Antibody Fv variants against an SSI family serine proteinase inhibitor

The target is an SSI family serine proteinase inhibitor from Actinomycetes.

Target sequence: MIGVLLLALLSGSQSETEAGSYDLSITTEAGLEKRATLTCRPTGGMHPEARAACRQLVKARGDIAAIPPADGVCTTEYAPVTLRAFGLWNGTEKEFEGIFSNQCVANRQTGGHVFNF

Starting heavy chain (HC) and light chain (LC), each numbered sequentially: VH: EVQLVESGAEVKKPGASVKVSCKASGYTFTSSLITWVRQAPGQGLEWMGWIVDGVGFTNYAQRLQGRVTMTTDTSTSTAYMELRSLRSDDTAVYYCARREINSSSDPGTRKYPWGQGTLVTVSS VL: DIQMTQSPSSLSASVGDRVTITCRASQSVGSVLNWYQQKPGKAPKLLISAARFLRSGVPSRFSGSGSGTDFTLTISSLQPDDFATYYCQQDLSAPWTFGQGTKLEIK

Computed backbone of the complex, before any changes:
Amino acid sequence: MIGVLLLALLSGSQSETEAGSYDLSITTEAGLEKRATLTCRPTGGMHPEARAACRQLVKARGDIAAIPPADGVCTTEYAPVTLRAFGLWNGTEKEFEGIFSNQCVANRQTGGHVFNF
Amino acid sequence: EVQLVESGAEVKKPGASVKVSCKASGYTFTSSLITWVRQAPGQGLEWMGWIVDGVGFTNYAQRLQGRVTMTTDTSTSTAYMELRSLRSDDTAVYYCARREINSSSDPGTRKYPWGQGTLVTVSS
Amino acid sequence: DIQMTQSPSSLSASVGDRVTITCRASQSVGSVLNWYQQKPGKAPKLLISAARFLRSGVPSRFSGSGSGTDFTLTISSLQPDDFATYYCQQDLSAPWTFGQGTKLEIK
């Protein structure tokens, strides 16, 4: 009885049950905005790297901040960008906001796919 | 509970400077965007700028550029806003506000605290 | 700078009324818009972020809608605690401008 209840409480942590959608944006200091939409399970949306982004999000249980940084180096150029995400993951509203020194750093620090548009 | 506590009210003469502090309690002052907003008596809200704690990135309102400096001290969880060359139209309540950056929030956990406000009066 | 224009600037309403406050941006801000409530002598309180995302602890009678240039804050059934001044703010492009405010008073 108790063991079955513990398994039920953990069922939402399985990668097979992870599904959601995000509205994504990249904004510059000058107010230029790039936008994308992303759905996962099923994979879709207006996103050039939807499959790779969804693989990362499923592994991170929809938590953009939990996606490991991508490999690579970036310039030290200071051209700050703001990353924003708003959506639903497993029926729960989620948001993300990140401010980074430039777009290369922003993309690398969020795994290289979710904000690569 | 997360709170921001600002320094006390100040009275200044034109040409002086003021430095308002904003201390966080009840959480670690990291991964934060600190914004400063002011409100003149009977007026609306005016955005002054923001600073990213740790790395020290700043973005100031253009009309305050050259007169404002925002800093943070991560070790004391305190943000500072200094306004120089004060004029009578700088009389306002000065607010700090924090919002979390570089993190995702679960429902109900992300907080957007504001300080209680600091009245700065500039009079000759 | 992106100008934010609220309408109306003030209104009187009774407990139980449905109230609608609008906010217009001088250029598109996408969905990057916040709504604040401010009571006299108090700091502003964030009610809604990203045009429609209701913040934790805010009553469900508050809702937000819109995108681009036109945004709406709605209170479905006004309560005594809701009499305050309401501000919209865009945080897409610096300066992060506020609307001029809408004062909601008891009728």
């Amino acid at each position: 009885m108790i063991g079955v209840l513990l398994l039920a409480l953990l069922s939402g942590s399985q990668s097979e049950t992870e599904a959601g959608s995000y509205d994504l944006s990249i904004t510059t200091e000058a107010g230029l905005e790039k936008r994308a939409t992303l759905t996962c399970r099923p994979t879709g949306g207006m996103h050039p790297e939807a499959r790779a982004a969804c693989r990362q999000l499923v592994k991170a249980r929809g938590d953009i901040a939990a996606i490991p940084p991508a490999d690579g180096v970036c310039t030290t150029e200071y051209a700050p960008v703001t990353l924003r995400a708003f959506g639903l993951w497993n029926g729960t509203e989620k948001e993300f906001e990140g401010i980074f020194s430039n777009q290369c750093v922003a993309n690398r620090q969020t795994g290289g796919h979710v904000f690569n548009f | 509970e997360v709170q921001l506590v600002e320094s006390g009210a100040e009275v200044k003469k034109p040409g002086a400077s003021v430095k308002v502090s904003c201390k966080a309690s009840g959480y670690t002052f990291t991964s934060s965007l600190i914004t400063w907003v002011r409100q003149a008596p009977g007026q609306g809200l005016e955005w002054m700028g923001w600073i990213v704690d740790g790395v020290g990135f700043t973005n100031y309102a253009q009309r305050l550029q050259g007169r404002v400096t925002m800093t943070t001290d991560t070790s004391t969880s305190t943000a500072y806003m200094e306004l120089r060359s004060l004029r009578s139209d700088d009389t306002a309540v000065y607010y700090c506000a924090r919002r979390e950056i570089n993190s995702s929030s679960d429902p109900g956990t992300r907080k957007y605290p504001w300080g209680q406000g600091t009245l700065v009066t500039v009079s000759s | 700078d992106i100008q934010m224009t609220q309408s109306p600037s003030s209104l009187s309403a009774s407990v139980g009324d449905r109230v609608t406050i609008t906010c217009r941006a001088s250029q598109s801000v996408g969905s990057v818009l916040n709504w604040y409530q401010q009571k006299p002598g108090k700091a502003p309180k964030l009610l809604i972020s990203a045009a429609r995302f209701l913040r934790s602890g805010v009553p469900s009678r508050f809702s937000g809608s819109g995108s681009g240039t036109d945004f709406t804050l709605t209170i479905s059934s006004l309560q005594p605690d809701d009499f305050a001044t309401y501000y919209c703010q865009q945080d897409l492009s610096a300066p992060w401008t506020f609307g001029q405010g809408t004062k909601l008073e008891i009728k």

All structures and binding outcomes described here are computed predictions, not measurements.

1. HC Asp106 grazes target Lys94, and LC Gly30 grazes target Glu33 and Arg35. Evaluate HC Asp106Thr with LC Gly30Ser: better binder, worse binder, or equivalent? A better binder, by prediction, and it becomes the parent sequence for further changes. Both new residues make only light contact. Elsewhere, HC Trp50 meets target Ile99, and HC Thr58 and Ser105 gain hydrogen bonds to target Tyr78 and Glu95, although LC Arg55 loses its salt bridge to target Glu95. Removing a negative charge near target Glu93 and Glu95 may help, but neither change is tested alone.

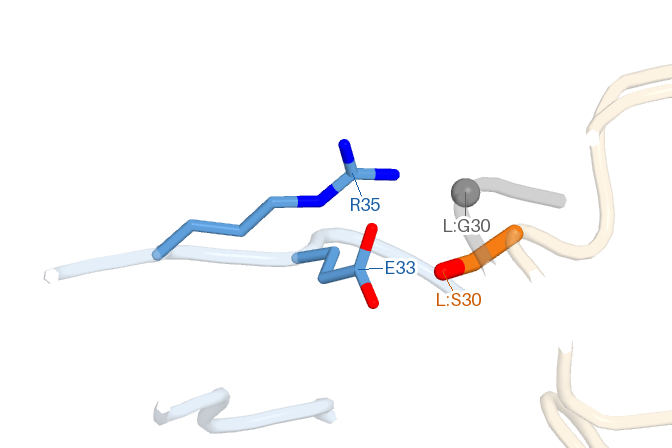
LC Gly30Ser beside target Glu33 and Arg35, with the old residue gray, the new one orange and target residues blue. Only one of the repeated predictions is pictured each time, with dashes for its possible hydrogen bonds; the text counts only contacts that most of the models share.

2. LC Ser30 only brushes target Glu33 and Arg35. What does LC Ser30Arg do to the predicted strength of the complex? Nothing notable, so the parent sequence stays. The arginine forms a salt bridge with target Glu33 and a hydrogen bond with target Ser25, but also lies against target Arg35. Attraction and repulsion plausibly cancel on this patch of mixed charge.

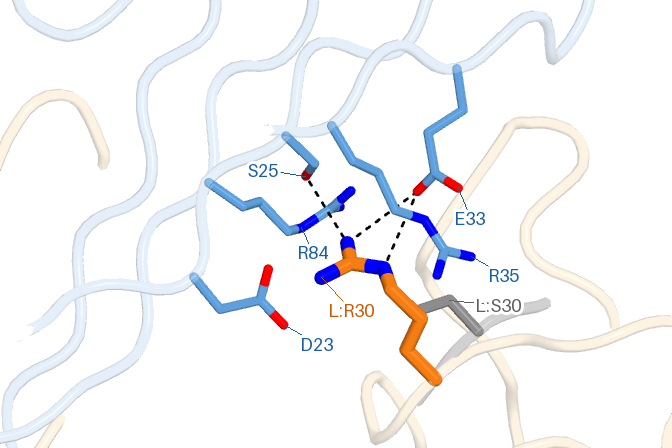
LC Ser30Arg among target Ser25, Glu33 and Arg35.

3. HC Ser103 lightly touches target Ala65 and Glu95 through Glu97, while LC Leu92 rests on target Thr27. Is the variant with HC Ser103Trp and LC Leu92Gln a stronger binder? No, it is predicted to be weaker and is dropped. The tryptophan finds no firm contact, and the glutamine trades the leucine's packing for a hydrogen bond to target Glu33. Either unused bulk or lost nonpolar contact could be the cost.

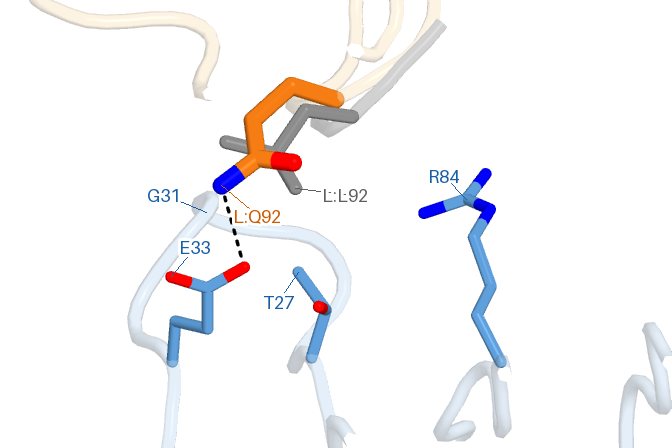
LC Leu92Gln with target Thr27, Gly31, Glu33 and Arg84.

4. HC Ser105 hydrogen-bonds to target Glu95 through both its backbone and its side chain. What is HC Ser105Ala likely to do to binding? The prediction is enhanced binding, and this variant becomes the parent sequence. Alanine keeps the backbone pairing and gives up the hydroxyl's bond. The contacts do not explain the gain, though a surface hydrogen bond may fail to repay the cost of displacing water.

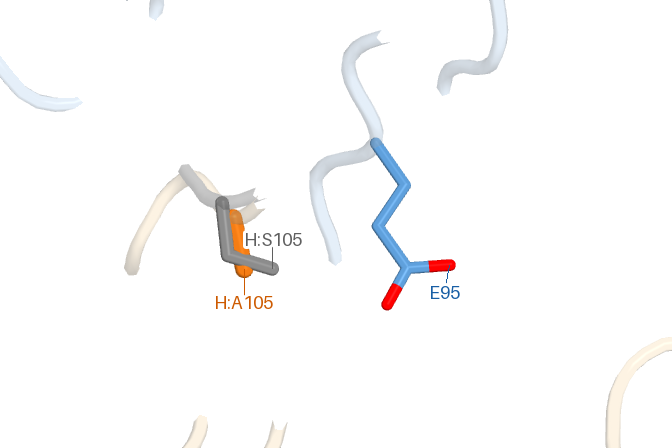
HC Ser105Ala next to target Glu95.

5. HC Phe57 lies against target Tyr78, Ile99, Phe100 and Ser101, and HC Ser104 hydrogen-bonds to target Asp63. Compared with the parent sequence, does the version with HC Phe57Tyr and Ser104Asn have improved binding? No, predicted binding declines sharply. The tyrosine sits against target Glu29, Tyr78 and Pro80, hydrogen-bonding to Glu29, while the asparagine bonds to the backbone of target Gln109. Leaving the hydrophobic patch around target Ile99 may be costly, as may losing the Asp63 bond.

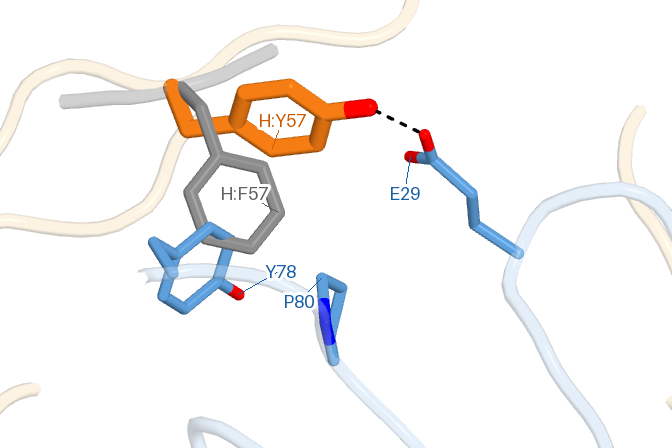
HC Phe57Tyr with target Glu29, Tyr78 and Pro80, the old binder laid onto the new pose.

6. HC Arg110 forms a salt bridge with target Glu95, and LC Val32 leans on target Arg84. Do HC Arg110Ile and LC Val32Phe bring about stronger binding than that of the parent sequence? No, modelled binding weakens. The isoleucine still touches target Glu95, and the phenylalanine spans target Ser25 and Arg84. LC Arg55 now pairs with target Glu95, and HC Ser104 bonds to the backbone of target Ile64 and Ala65, but these gains apparently do not make up for the lost arginine.

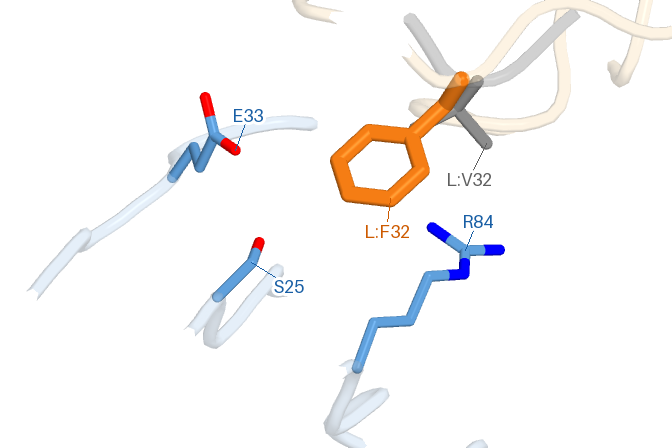
LC Val32Phe near target Ser25, Glu33 and Arg84.

7. HC Thr58 bonds through its backbone to target Tyr78. HC Asn102 pairs backbones with target Glu97, hydrogen-bonds to the backbone of target Ile99 and rests on target Phe100. Evaluate HC Thr58Ser with Asn102Ile: better binder, worse binder, or equivalent? A worse binder, as computed. The serine keeps its bond. The isoleucine contacts target Phe96 and Phe100, while backbone pairing passes to HC Ile101 and Ser103. Losing the asparagine's polar anchor seems the likelier cause.

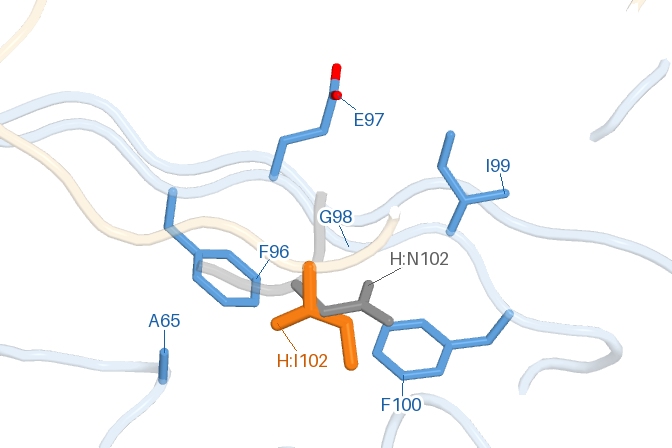
HC Asn102Ile beside target Ala65 and Phe96 through Phe100.

8. HC Asn102 holds target Glu97, Ile99 and Phe100, and HC Arg110 pairs with target Glu95. What do HC Asn102Val and Arg110Leu do to the strength of the complex? They are predicted to weaken it greatly. Valine contacts target Phe96 and Phe100, leucine lies against target Glu95, and HC Phe57 loses target Phe100. Nonpolar contact seems a poor substitute here for the original hydrogen bonds and salt bridge.

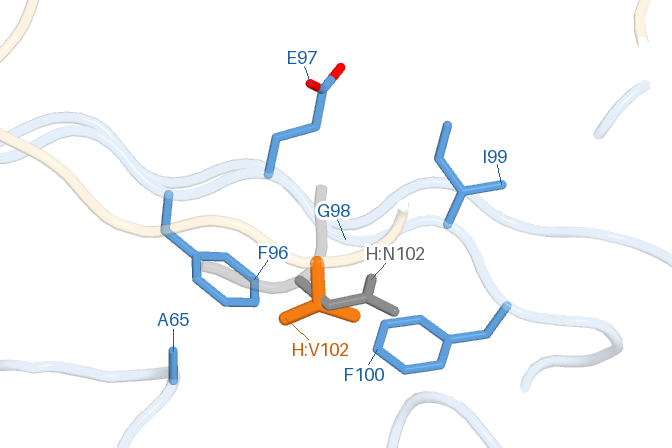
HC Asn102Val with target Phe96, Glu97, Ile99 and Phe100.

9. HC Ile101 sits on target Ile99, HC Asn102 bonds to the same strand, and HC Pro107 covers target Glu93 through Glu95. Is the variant with HC Ile101Val, Asn102Arg and Pro107Ile a stronger binder? No, it is expected to be weaker. The valine and isoleucine pair backbones with target Ile99 and Glu93, respectively. The arginine gives up the asparagine's bonds and reaches the backbone of target Ala65 and Gln109, while HC Phe57 loses target Phe100. Disruption around HC position 102 may outweigh any benefit from the other changes.

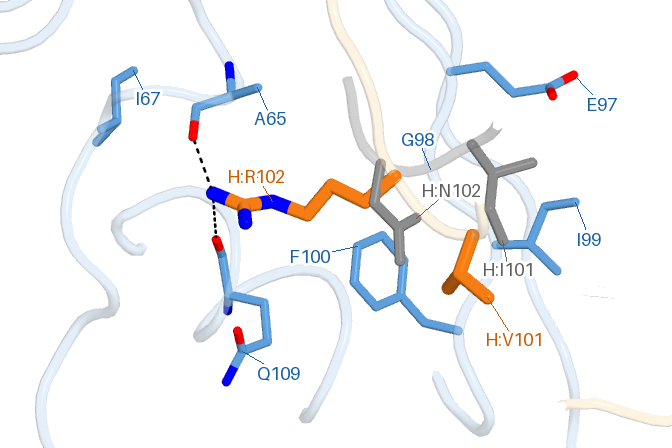
HC Asn102Arg and Ile101Val among target Ala65, Glu97, Ile99, Phe100 and Gln109.

10. HC Leu33 touches target Ile99, HC Arg99 forms a salt bridge with target Glu97 close to target Arg84, and HC Asn102 grips the target backbone at Glu97 and Ile99. What are HC Leu33Ala, Arg99Gln and Asn102Ile likely to do to binding? They are predicted to diminish it severely. The antibody cannot be placed reliably, so its new contacts are unknown. Removing packing, charge pairing and hydrogen bonding from one strand is probably too much at once.

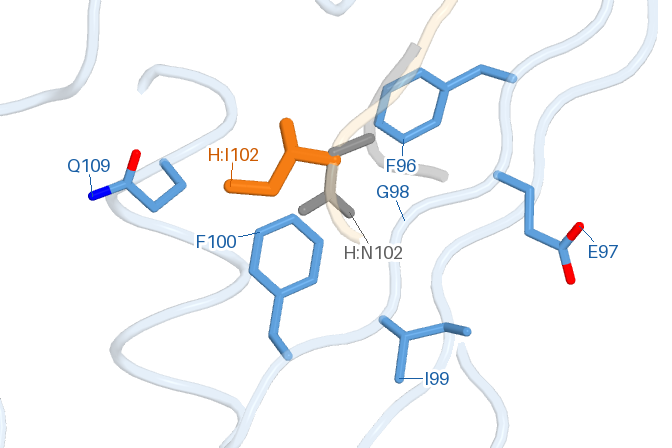
HC Asn102Ile with target Phe96 through Phe100 and Gln109.

11. HC Arg110 offers its positive charge to target Glu95. Compared with the parent sequence, does HC Arg110Ile alone improve binding? No, computed binding declines steeply. The isoleucine makes no lasting contact with the target, and LC Asp91 ends up near the like-charged target Glu97. In this version of the loop, the arginine appears to be an important tether to an acidic surface.

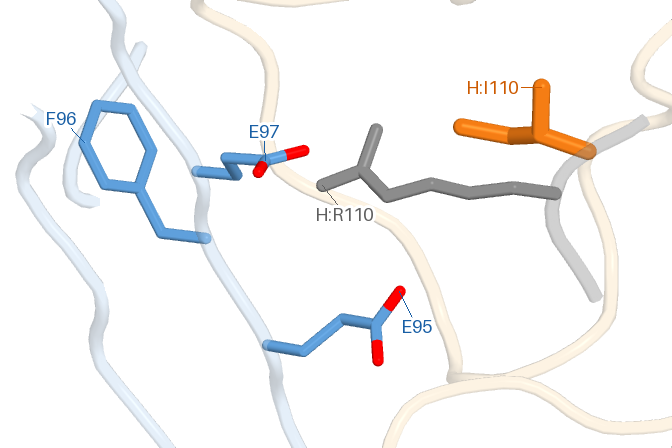
HC Arg110Ile near target Glu95, Phe96 and Glu97.

12. HC Asn102 bonds to target Glu97 and Ile99, HC Ala105 pairs backbones with target Glu95, and HC Thr106 skims target Glu93 and Glu95. Do HC Asn102Tyr, Ala105Ser and Thr106Asp bring about stronger binding than that of the parent sequence? No, predicted binding weakens greatly. Tyrosine keeps the backbone pairing with target Glu97 and the contact with Phe100, but loses the bond to Ile99. The other changes restore starting residues, undoing the favorable alanine and returning an acid near target Glu93, so all three may contribute.

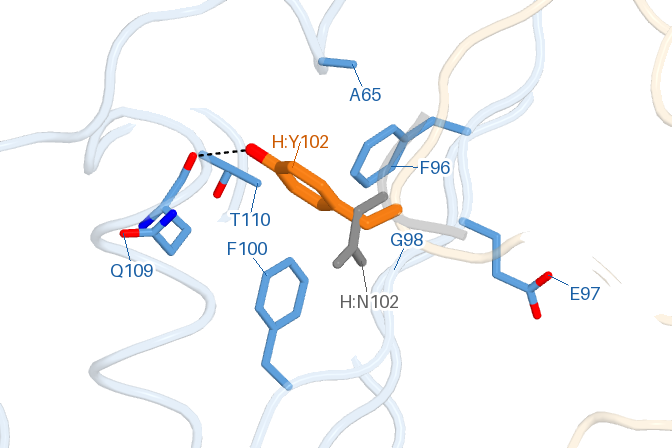
HC Asn102Tyr among target Phe96, Glu97, Phe100 and Gln109.

13. HC Gly108 grazes target Glu95, HC Arg110 forms a salt bridge with it, and LC Leu92 rests on target Thr27. Evaluate HC Gly108Asn and Arg110Leu with LC Leu92Glu: better binder, worse binder, or equivalent? A far worse binder, by prediction. No dependable arrangement emerges from which to read contacts. The lost salt bridge is a plausible cause, and a new acid near target Glu33 could add repulsion.

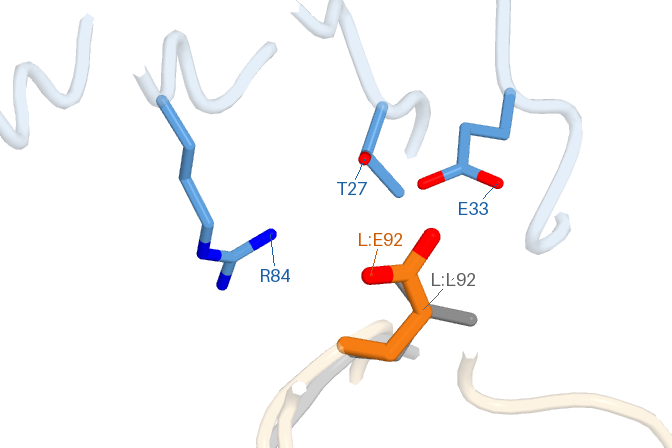
LC Leu92Glu with target Thr27, Glu33 and Arg84, the variant laid onto the parent sequence's pose.

14. HC Leu33 and Ile101 both press on target Ile99, and HC Arg99 pairs with target Glu97. What do HC Leu33Thr, Arg99Asp and Ile101Ala do to the strength of the complex? They weaken it drastically in the prediction, and the antibody's placement is uncertain. The smaller side chains presumably uncover target Ile99, while the aspartate would turn attraction to target Glu97 into repulsion.

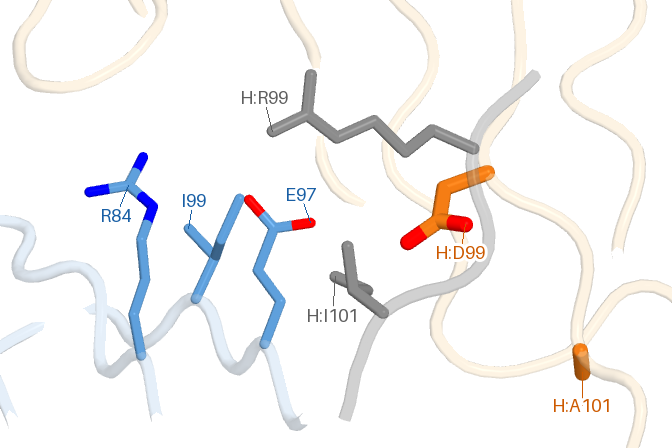
HC Ile101Ala and Arg99Asp with target Arg84, Glu97 and Ile99, the variant laid onto the parent sequence's pose.

15. HC Pro107 lies along target Glu93 through Glu95, HC Arg110 pairs with target Glu95, and LC Val32 touches target Arg84. Is the variant with HC Pro107Val, HC Arg110Ile and LC Val32Phe a stronger binder? Yes, it is predicted to be stronger and becomes the parent sequence. Valine keeps the proline's contacts and pairs backbones with target Glu93. The isoleucine only brushes target Glu95, the phenylalanine adds target Ser25, and HC Thr106 settles on target Thr92. Only HC Pro107Val separates this from variant 6, so it earns the credit in this setting. Unlike proline, valine has a backbone NH to donate and favors an extended shape, which probably lengthens the pairing with the target strand.

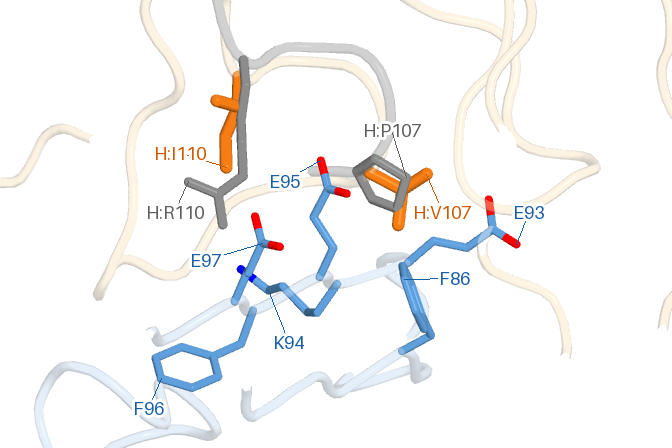
HC Pro107Val and Arg110Ile beside target Phe86 and Glu93 through Glu97.

16. LC Phe32 covers target Ser25 and Arg84, and LC Ser93 skims target Thr28 through Gly31. What are LC Phe32Ala and Ser93Ala likely to do to binding? Likely nothing, according to the prediction, so the parent sequence stays. LC Ala32 hardly reaches target Arg84, LC Ala93 remains peripheral, and LC Ala94 gains a backbone bond with target Glu29. Either the aromatic ring contributes little or the new bond offsets its loss.

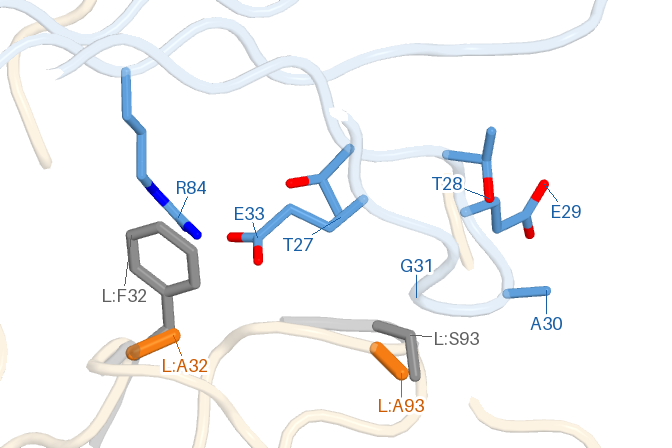
LC Phe32Ala and Ser93Ala with target Thr27 through Gly31, Glu33 and Arg84.

17. HC Ile34 has no consistent target contact, HC Glu100 grazes target Glu97, and HC Asn102 bonds to target Glu97 and Ile99. Compared with the parent sequence, does the version with HC Ile34Thr, Glu100Ala and Asn102Gln have improved binding? No, modelled binding declines. Glutamine touches target Phe96 and Phe100 without the asparagine's hydrogen bonds, and HC Phe57 loses target Ile99 and Phe100. The longer amide may fit poorly, though the other changes, which make no stable target contact, could alter the antibody's own shape.

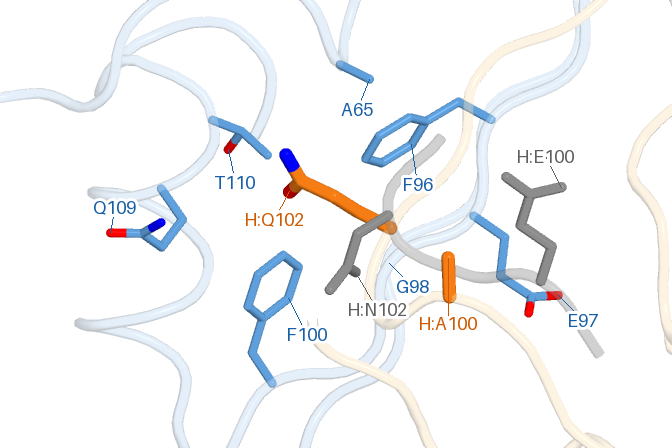
HC Asn102Gln and Glu100Ala near target Phe96, Glu97 and Phe100.

The best design overall is variant 15, which has a confidently modelled interface and is predicted to bind far better than the start. It carries HC Ser105Ala, Asp106Thr, Pro107Val and Arg110Ile, with LC Gly30Ser and Val32Phe.

Final sequence: VH: EVQLVESGAEVKKPGASVKVSCKASGYTFTSSLITWVRQAPGQGLEWMGWIVDGVGFTNYAQRLQGRVTMTTDTSTSTAYMELRSLRSDDTAVYYCARREINSSATVGTIKYPWGQGTLVTVSS VL: DIQMTQSPSSLSASVGDRVTITCRASQSVSSFLNWYQQKPGKAPKLLISAARFLRSGVPSRFSGSGSGTDFTLTISSLQPDDFATYYCQQDLSAPWTFGQGTKLEIK

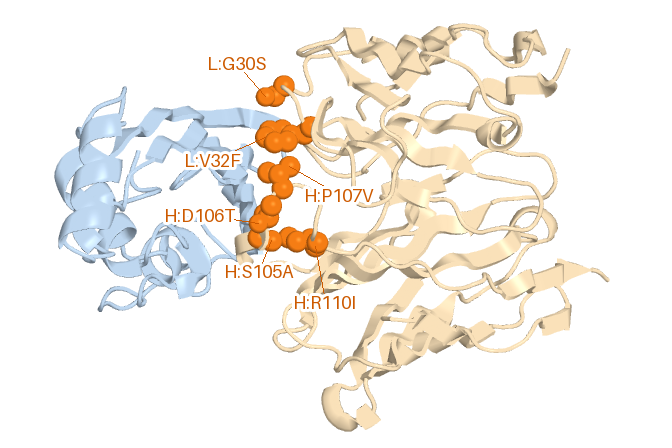
The whole final complex, with the target pale blue, the binder pale orange and side chains that differ from the start as orange spheres.

The predictions favor a third HC loop that pairs its backbone with the target strand, joining HC Asn102, Ala105 and Val107 to target Glu97, Glu95 and Glu93. Alanine suits HC position 105 better than serine, and position 107 appears to want a strand-forming residue with a free NH. Asparagine is the safest choice at HC position 102: every variant replacing it fares worse, although each also carries other changes. Nearby, the small, polar HC Ser104 bonds to target Asp63.

They also favor hydrophobic cover for target Ile99 from HC Leu33, Trp50, Phe57 and Ile101, along with complementary charges: HC Arg99 for target Glu97, LC Arg55 for target Glu95 and LC Asp91 for target Arg84. Nonpolar LC Ala50 and Phe53 cover target Phe86, and LC Leu92 covers target Thr27, while LC positions 30 and 32 appear tolerant.

The predictions argue against shrinking the side chains around target Ile99, placing acids beside the target's glutamates, or removing HC Arg110 without compensation such as longer backbone pairing.